# Substitutions in a nanobody designed against RsfS

The target was ribosomal silencing factor RsfS from a Paracoccaceae bacterium.

Target sequence: MQEKSQKTLSTIRDCLEDNKAFDIIEIDLKGKTEEADFMLIATGSSKTQISAISQKVMIKLKKEKVLSKIEGIDNCDWVLIDAGDVILNLFKKEVRNFYDLEKFWGSSF

Starting nanobody sequence: QVQLVESGGGLAKPGGSLRLSCVATGTISSKYRMGWYRQAPGKDRELVAEIISGGPPNYADSVKGRFTISRDDAKNAVYLQMSDLKSEDTAVYYCNIIIFPDGSSLGRPDAYWGQGTRVTVSS

Predicted structure:
């Protein structure tokens, strides 16, 4: 449901902002893949901050009964949270710059 | 399970040219980026040039107009034509590929690196 994915998106975006993640961008995936509606990409200042933000996001998603999965929490250079309709990628800056996921999803051809 | 093999490095004089080659073998998905990085002694590894499927090449400012990246999709190869070489181009050059895992377009892509090929520019 479009309303549900918008609520999930807002929950995650607010959590990122409240916990001072930066360079937060939102990619609309509708028309590009059927696997999700939105991708959020953000940068954390340290592994410790990334870990803390990731845990808070998972707690908030659980409270809203959104089934979710997490990858990369052991290292925290790059955490992926799959919330179904919304995918969060939370990076250290250097790792974000190297992978540059915006180019993968911003390049249609 | 991707392997990258670089070749074409060596010694050049200022103003000279070299052509680096990188061949990828193994299972390669349809969505990937290939490129060249370099690392000079005592410096961090830096992007030189990259090419993404469906997009224009991207170059570091220090090599624009002198280096050209190209692809041969039939051979799964990427090339770096280096012209007007300068002493500051001396470095080990590494080929890199970033690919999505099989069957997933939203998972974490994997990065693979070659062993490096040395380029030395000196008079």
């Amino acid at each position: 449901m479009q309303e549900k994915s918008q609520k999930t998106l807002s929950t995650i975006r607010d959590c990122l902002e409240d916990n001072k993640a930066f360079d937060i961008i939102e990619i609309d995936l509708k028309g590009k893949t059927e696997e999700a509606d939105f991708m959020l990409i953000a940068t954390g200042s340290s592994k410790t901050q990334i870990s803390a933000i990731s845990q808070k996001v998972m707690i908030k998603l659980k409270k809203e009964k959104v089934l979710s999965k997490i990858e990369g929490i052991d290292n925290c250079d790059w955490v992926l949270i799959d919330a179904g309709d919304v995918i969060l990628n939370l990076f250290k800056k250097e790792v974000r710059n190297f992978y540059d996921l915006e180019k993968f999803w911003g390049s249609s051809f | 399970q991707v392997q990258l093999v670089e070749s074409g490095g060596g010694l050049a004089k200022p103003g000279g040219s070299l052509r680096l080659s990188c061949v990828a073998t193994g299972t390669i998905s349809s969505k990937y980026r290939m490129g060249w990085y370099r690392q000079a002694p005592g410096k961090d590894r830096e992007l030189v040039a990259e090419i993404i499927s469906g997009g224009p090449p991207n170059y570091a400012d220090s090599v624009k107009g002198r280096f050209t990246i190209s692809r041969d999709d039939a051979k799964n190869a990427v090339y770096l034509q280096m012209s007007d070489l300068k002493s500051e181009d001396t470095a080990v050059y590494y080929c890199n590929i970033i690919i999505f895992p099989d069957g997933s377009s939203l998972g974490r892509p994997d990065a693979y690196w070659g062993q490096g090929t040395r380029v030395t520019v000196s008079s």

All structures and outcomes described here were predicted computationally, and none was tested by experiment.

## Charged side chains at the interface

The first round made R33L in CDR1, and predicted affinity decreased sharply. The binder's Arg33 had hydrogen-bonded to the backbone of target Phe98, which a leucine side chain cannot do. The variant could not be placed reliably on the target, and the starting design was kept.

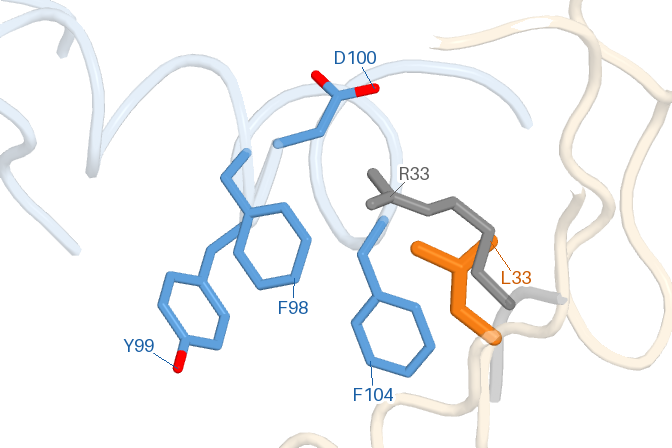
R33L is shown with the old side chain in gray, the new one in orange and target Phe98, Tyr99, Asp100 and Phe104 in blue. Only one of the repeated predictions is pictured each time, with dashes for its possible hydrogen bonds; only those that persist from model to model count as bonds in the text.

Round 2, K31E+R108E, gave a much poorer predicted binder. In CDR1, Lys31 had rested against target Phe104 and hydrogen-bonded to its backbone, while Arg108 in CDR3 had lain against target Trp78 and Leu80. With both charges reversed, no dependable complex emerged, and either substitution could have been responsible.

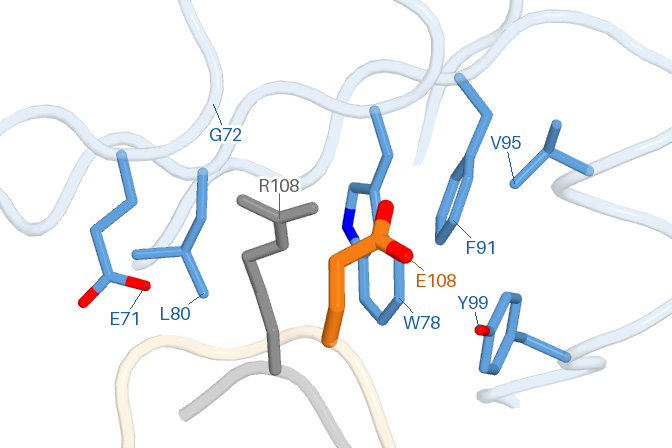
R108E is overlaid on the earlier pose, near target Glu71, Trp78 and Leu80.

With E50D in CDR2, predicted affinity increased in round 3. The binder's Glu50 had formed a salt bridge with target Lys103 but also sat near the negatively charged target Asp100. The shorter aspartate made no consistent contact, so relief of that repulsion may have outweighed the lost bridge. This variant became the best design so far.

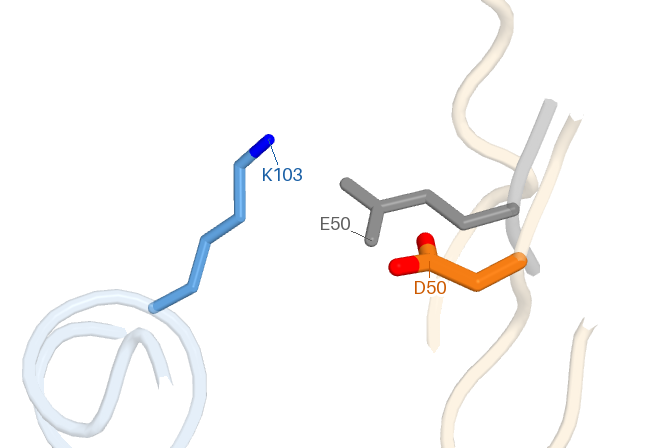
E50D is shown with target Lys103.

## CDR3 and the target's hydrophobic surface

Round 4 introduced L106V in CDR3, which ranked higher and was carried forward with E50D. The binder's Leu106 had touched target Leu29, Thr33, Glu35, Ala36, Ile87 and Trp105. Valine kept Glu35 and Ile87 and added Met39, on a target strand. Its compact, branched shape may have fitted better, even though it touched less of the target.

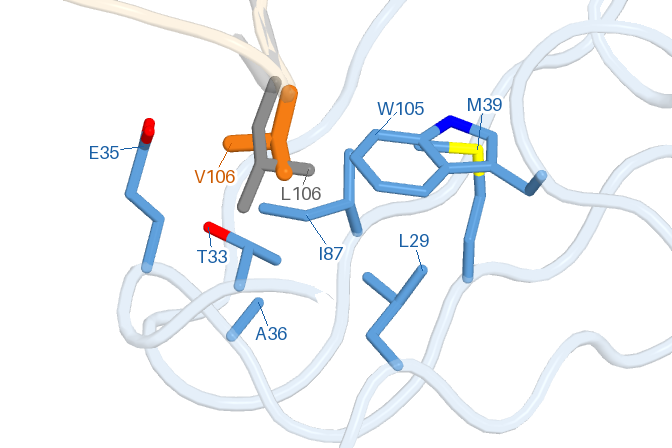
L106V is shown among target Leu29, Glu35, Met39, Ile87 and Trp105.

In round 5, R33P+I98H was predicted to be strongly deleterious. In the best design so far, Arg33 hydrogen-bonded to the backbone of target Phe98, Tyr99 and Asp100, and Ile98 in CDR3 nestled among target Phe98, Tyr99 and Phe104. Proline cannot donate those bonds, and histidine brings polarity to an aromatic patch. The variant had no reliable placement, and the two effects could not be separated.

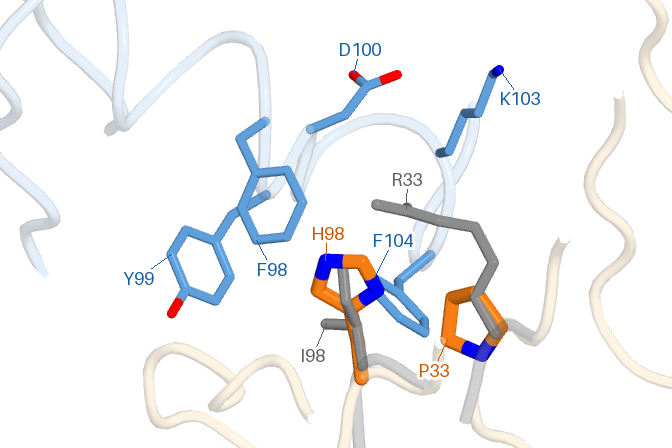
R33P+I98H is overlaid on the earlier pose, beside target Phe98, Tyr99, Asp100 and Phe104.

Round 6 combined S104D+P109A in CDR3 and ranked far lower. The binder's Pro109 had contacted target Trp78 and Leu101, whereas alanine met Trp78 and Tyr99. The new Asp104 gained a backbone hydrogen bond to target Thr33, but its neighbor Ser105 lost its backbone bond to target Glu35 and its contact with target Trp105. This suggested an unfavorable shift of the loop.

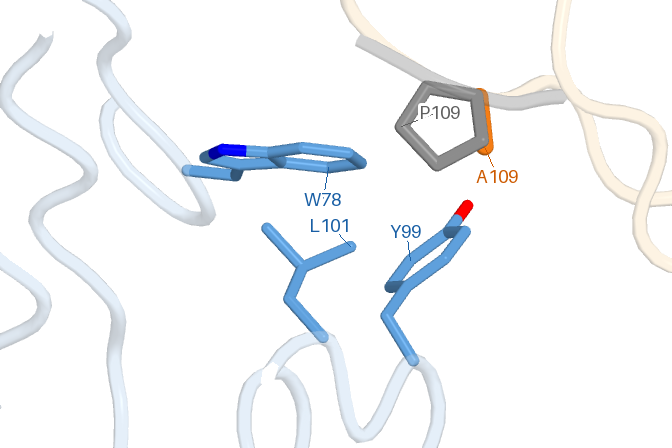
P109A is shown with target Trp78, Tyr99 and Leu101.

D110E, in round 7, was predicted to be neutral and was not kept. Asp110 in CDR3 had no lasting contact with the target, and the longer glutamate only grazed target Tyr99. Keeping the same charge at the edge of the interface apparently changed little.

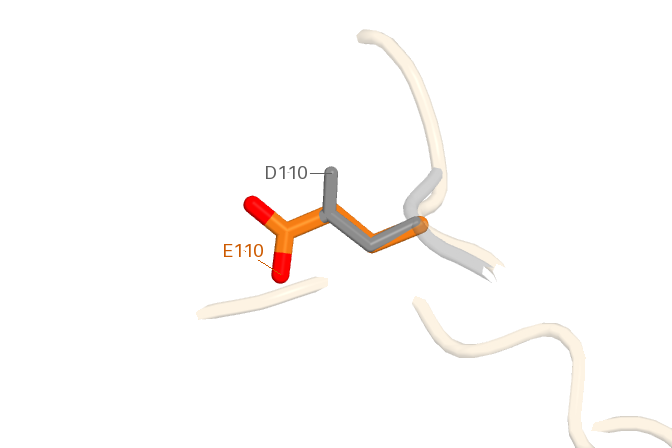
D110E is shown with no target residue near enough to draw.

## Around the target's Asp100, Lys103 and Phe104

Round 8 made D50G, which was expected to give a much weaker binder. Although the binder's Asp50 had only brushed target Lys103, the glycine variant had no credible modelled complex. So faint a contact did not explain the loss; glycine's flexibility may have unsettled the nanobody locally.

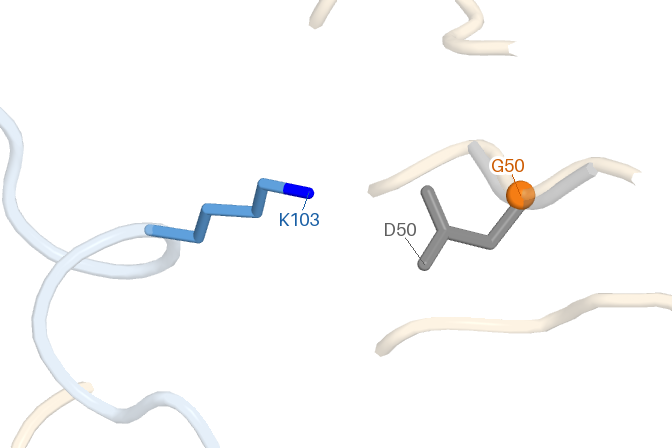
D50G is overlaid on the earlier pose, near target Lys103.

Predicted affinity decreased steeply with I52L+V106L in round 9. Ile52 in CDR2 had touched target Lys103 and Phe104, while leucine reached only Phe104. The restored Leu106 lost target Met39 and spread toward Leu29, Ala36 and Trp105, and binder Ser105 lost a hydrogen bond to target Glu35. Undoing round 4 probably contributed, but the effect of I52L alone remained unknown.

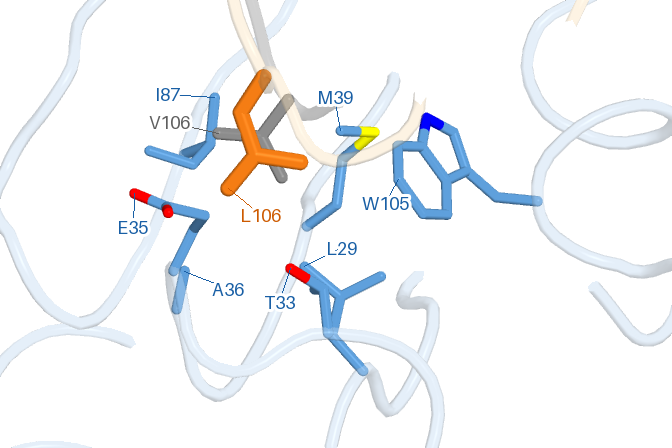
V106L is shown among target Leu29, Ala36, Met39, Ile87 and Trp105.

In round 10, R33K produced a far poorer predicted binder. Lysine kept the hydrogen bond to the backbone of target Phe98 and formed a salt bridge with Asp100, but lost the bonds to the Tyr99 and Asp100 backbone and the contact with Phe104. Binder Ser105 also let go of target Glu35 and Trp105. Positive charge alone seemed insufficient, perhaps because arginine's broad guanidinium group can span neighboring backbone carbonyls.

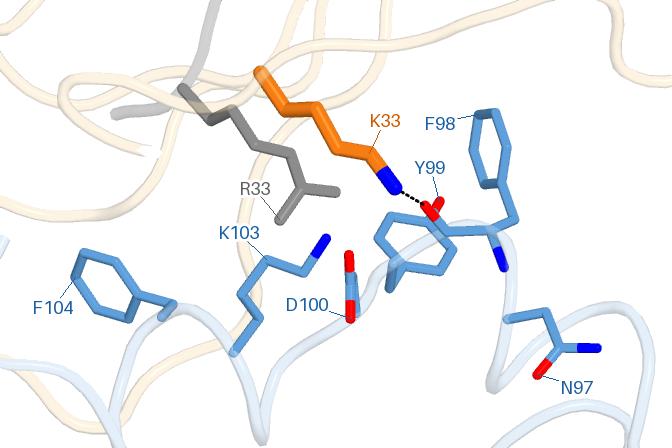
R33K is shown beside target Phe98, Tyr99, Asp100 and Phe104.

## Along the CDR3 loop

Round 11 paired F100W+V106L and ranked much lower than the best design so far. The binder's Phe100 had leaned on target Phe104, and the larger tryptophan reached target Leu101 as well. Binder Leu106 again traded target Met39 for a wider footprint. Because round 4 had already favored valine there, the loss could not be assigned to tryptophan.

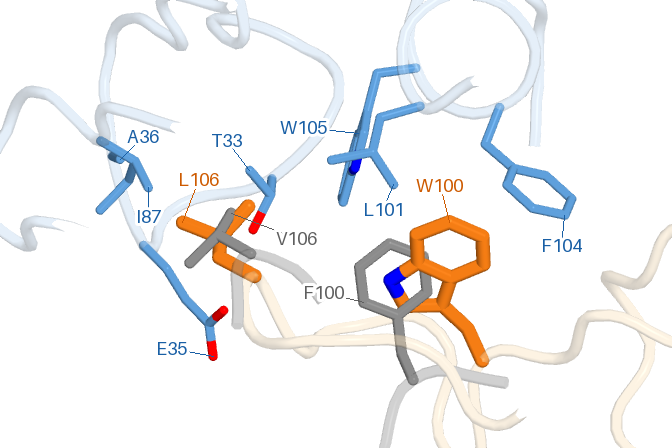
F100W+V106L is shown with target Glu35, Ile87, Leu101, Phe104 and Trp105.

F100P+S104T followed in round 12 and was predicted to be highly deleterious. The binder's Pro100 still touched target Phe104, and its Thr104 gained a backbone hydrogen bond to target Thr33. However, binder Ser105 lost its hydrogen bonds to target Glu35 and its contact with Trp105. Either proline's rigid backbone or threonine's branching could have reshaped the loop.

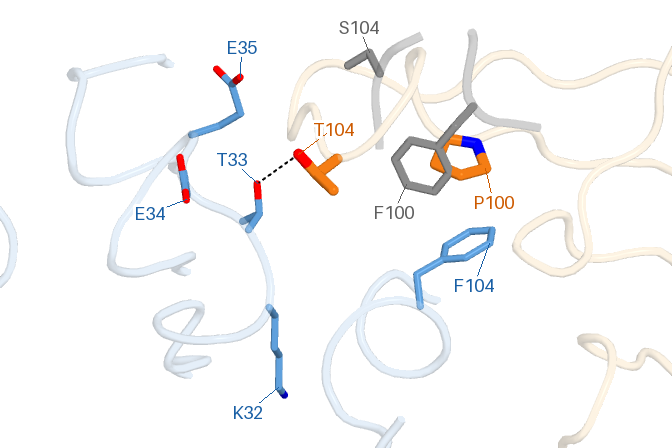
F100P+S104T is shown near target Thr33, Glu35 and Phe104, with the old binder overlaid on the new pose.

Round 13 made R108G, and predicted affinity decreased greatly. The binder's Arg108 had stretched across target Glu71, Trp78 and Leu80, a strand surface whose acidic, aromatic and aliphatic groups suit a long, positive side chain. Glycine offers nothing to cover that surface and may also have loosened the loop. No reliable binding arrangement was found.

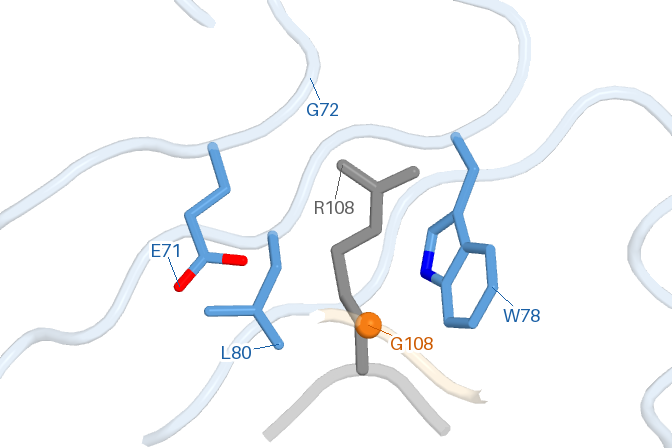
R108G is overlaid on the earlier pose, against target Glu71, Trp78 and Leu80.

The G103I variant of round 14 was expected to be a far weaker binder. The binder's Gly103 had only skimmed target Glu35. Isoleucine gained a backbone hydrogen bond to target Thr33, while binder Ser105 lost its hold on target Glu35 and Trp105. Glycine may have permitted a turn that positioned Ser105.

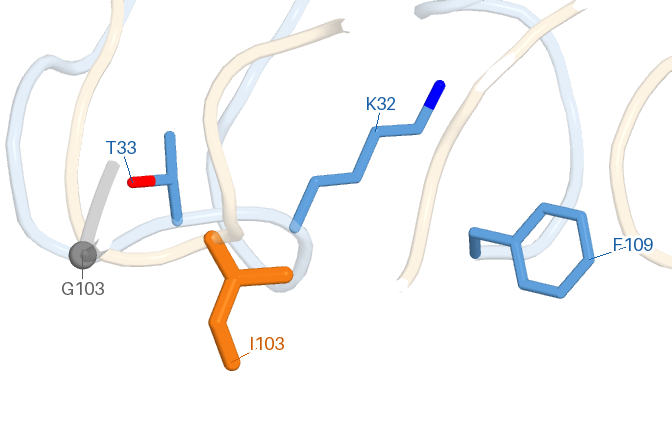
G103I is shown near target Lys32, Thr33 and Phe109, with the old binder overlaid on the new pose.

## CDR1 and CDR2 against the target's helical face

In round 15, R33E+S104G ranked far lower. Glutamate placed a negative charge where binder Arg33 had donated hydrogen bonds to the target backbone around Asp100, a likely mismatch. Ser104 in CDR3 had made only glancing contact with target Glu35, though glycine could still have altered the loop. The complex was too uncertain to interpret.

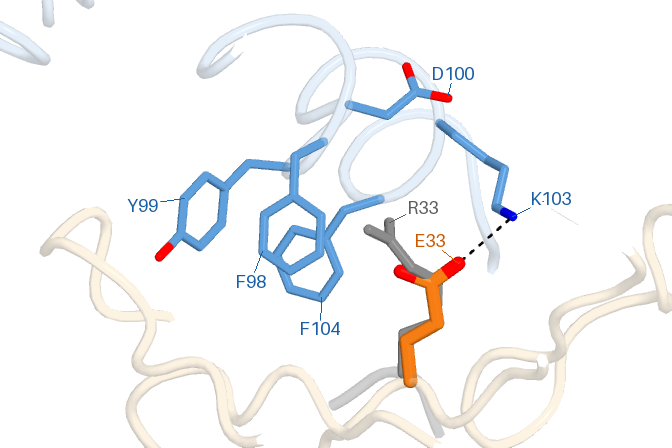
R33E is shown with target Phe98, Tyr99, Asp100 and Lys103.

Round 16 tested R33P alone, with a large decrease in predicted affinity. Proline made none of arginine's hydrogen bonds to the target backbone and scarcely reached target Phe104. This substitution was therefore enough to produce a loss like that of round 5, leaving the effect of I98H unresolved.

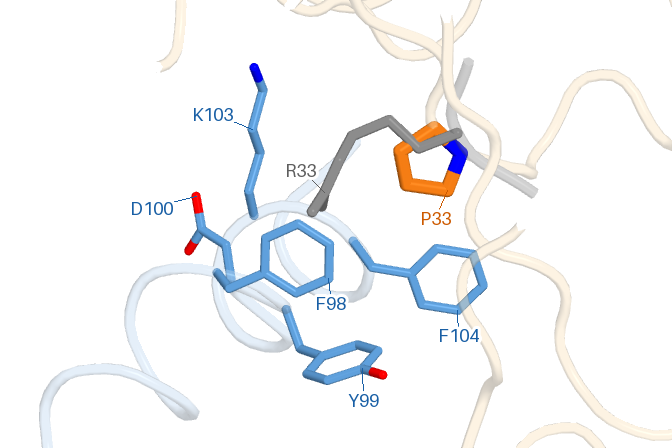
R33P is shown beside target Phe98, Tyr99, Asp100 and Phe104.

Round 17 introduced I52Q+N58D in CDR2, giving a better predicted binder that was kept. Like isoleucine, Gln52 lay against target Lys103 and Phe104, but it also hydrogen-bonded to their backbone and to target Ser107. Binder Asn58 had hardly reached target Lys103, whereas aspartate formed a salt bridge with it. Meanwhile, binder Arg33 lost its bond to target Phe98 and came close to the like-charged Lys103. The new polar contacts plausibly outweighed these costs, although neither substitution was tested alone.

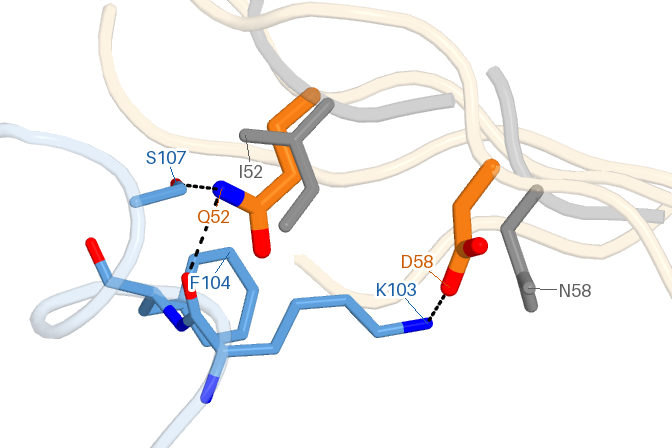
I52Q+N58D is shown with target Lys103, Phe104 and Ser107.

## The interface as a whole

The best design overall carried E50D+I52Q+N58D+L106V. It ranked far higher than the starting design, and its interface was predicted with confidence.

Final nanobody sequence: QVQLVESGGGLAKPGGSLRLSCVATGTISSKYRMGWYRQAPGKDRELVADIQSGGPPDYADSVKGRFTISRDDAKNAVYLQMSDLKSEDTAVYYCNIIIFPDGSSVGRPDAYWGQGTRVTVSS

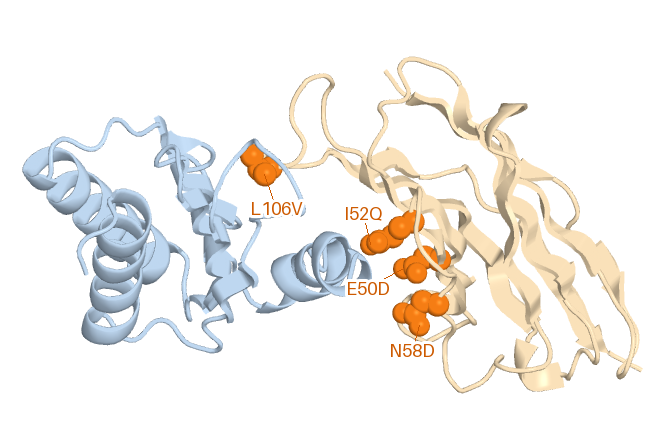
The final complex is shown with the target in pale blue, the binder in pale orange and the side chains that differ from the start as orange spheres.

The predictions favored a binder that covered the target's aromatic helical surface. Binder Tyr37, Asn96, Ile98, Ala111 and Trp113 surrounded target Phe98, while binder Lys31, Ile98 and Phe100 met target Phe104, although none of these positions was varied alone. Beside that patch, the preferred chemistry was polar: arginine at binder position 33 to bond to the target backbone, and glutamine at 52 together with aspartates at 50 and 58, both of which formed salt bridges with target Lys103 in the final design.

In CDR3, the predictions favored a compact valine at 106 against target Met39 and Ile87, a long arginine at 108 across target Trp78 and Leu80, and glycine at 103. They disfavored replacing binder Arg33, even with lysine, and reducing positions 50 or 108 to glycine. They also went against variants that drew binder Ser105 away from target Glu35 and Trp105, even when new contacts formed elsewhere.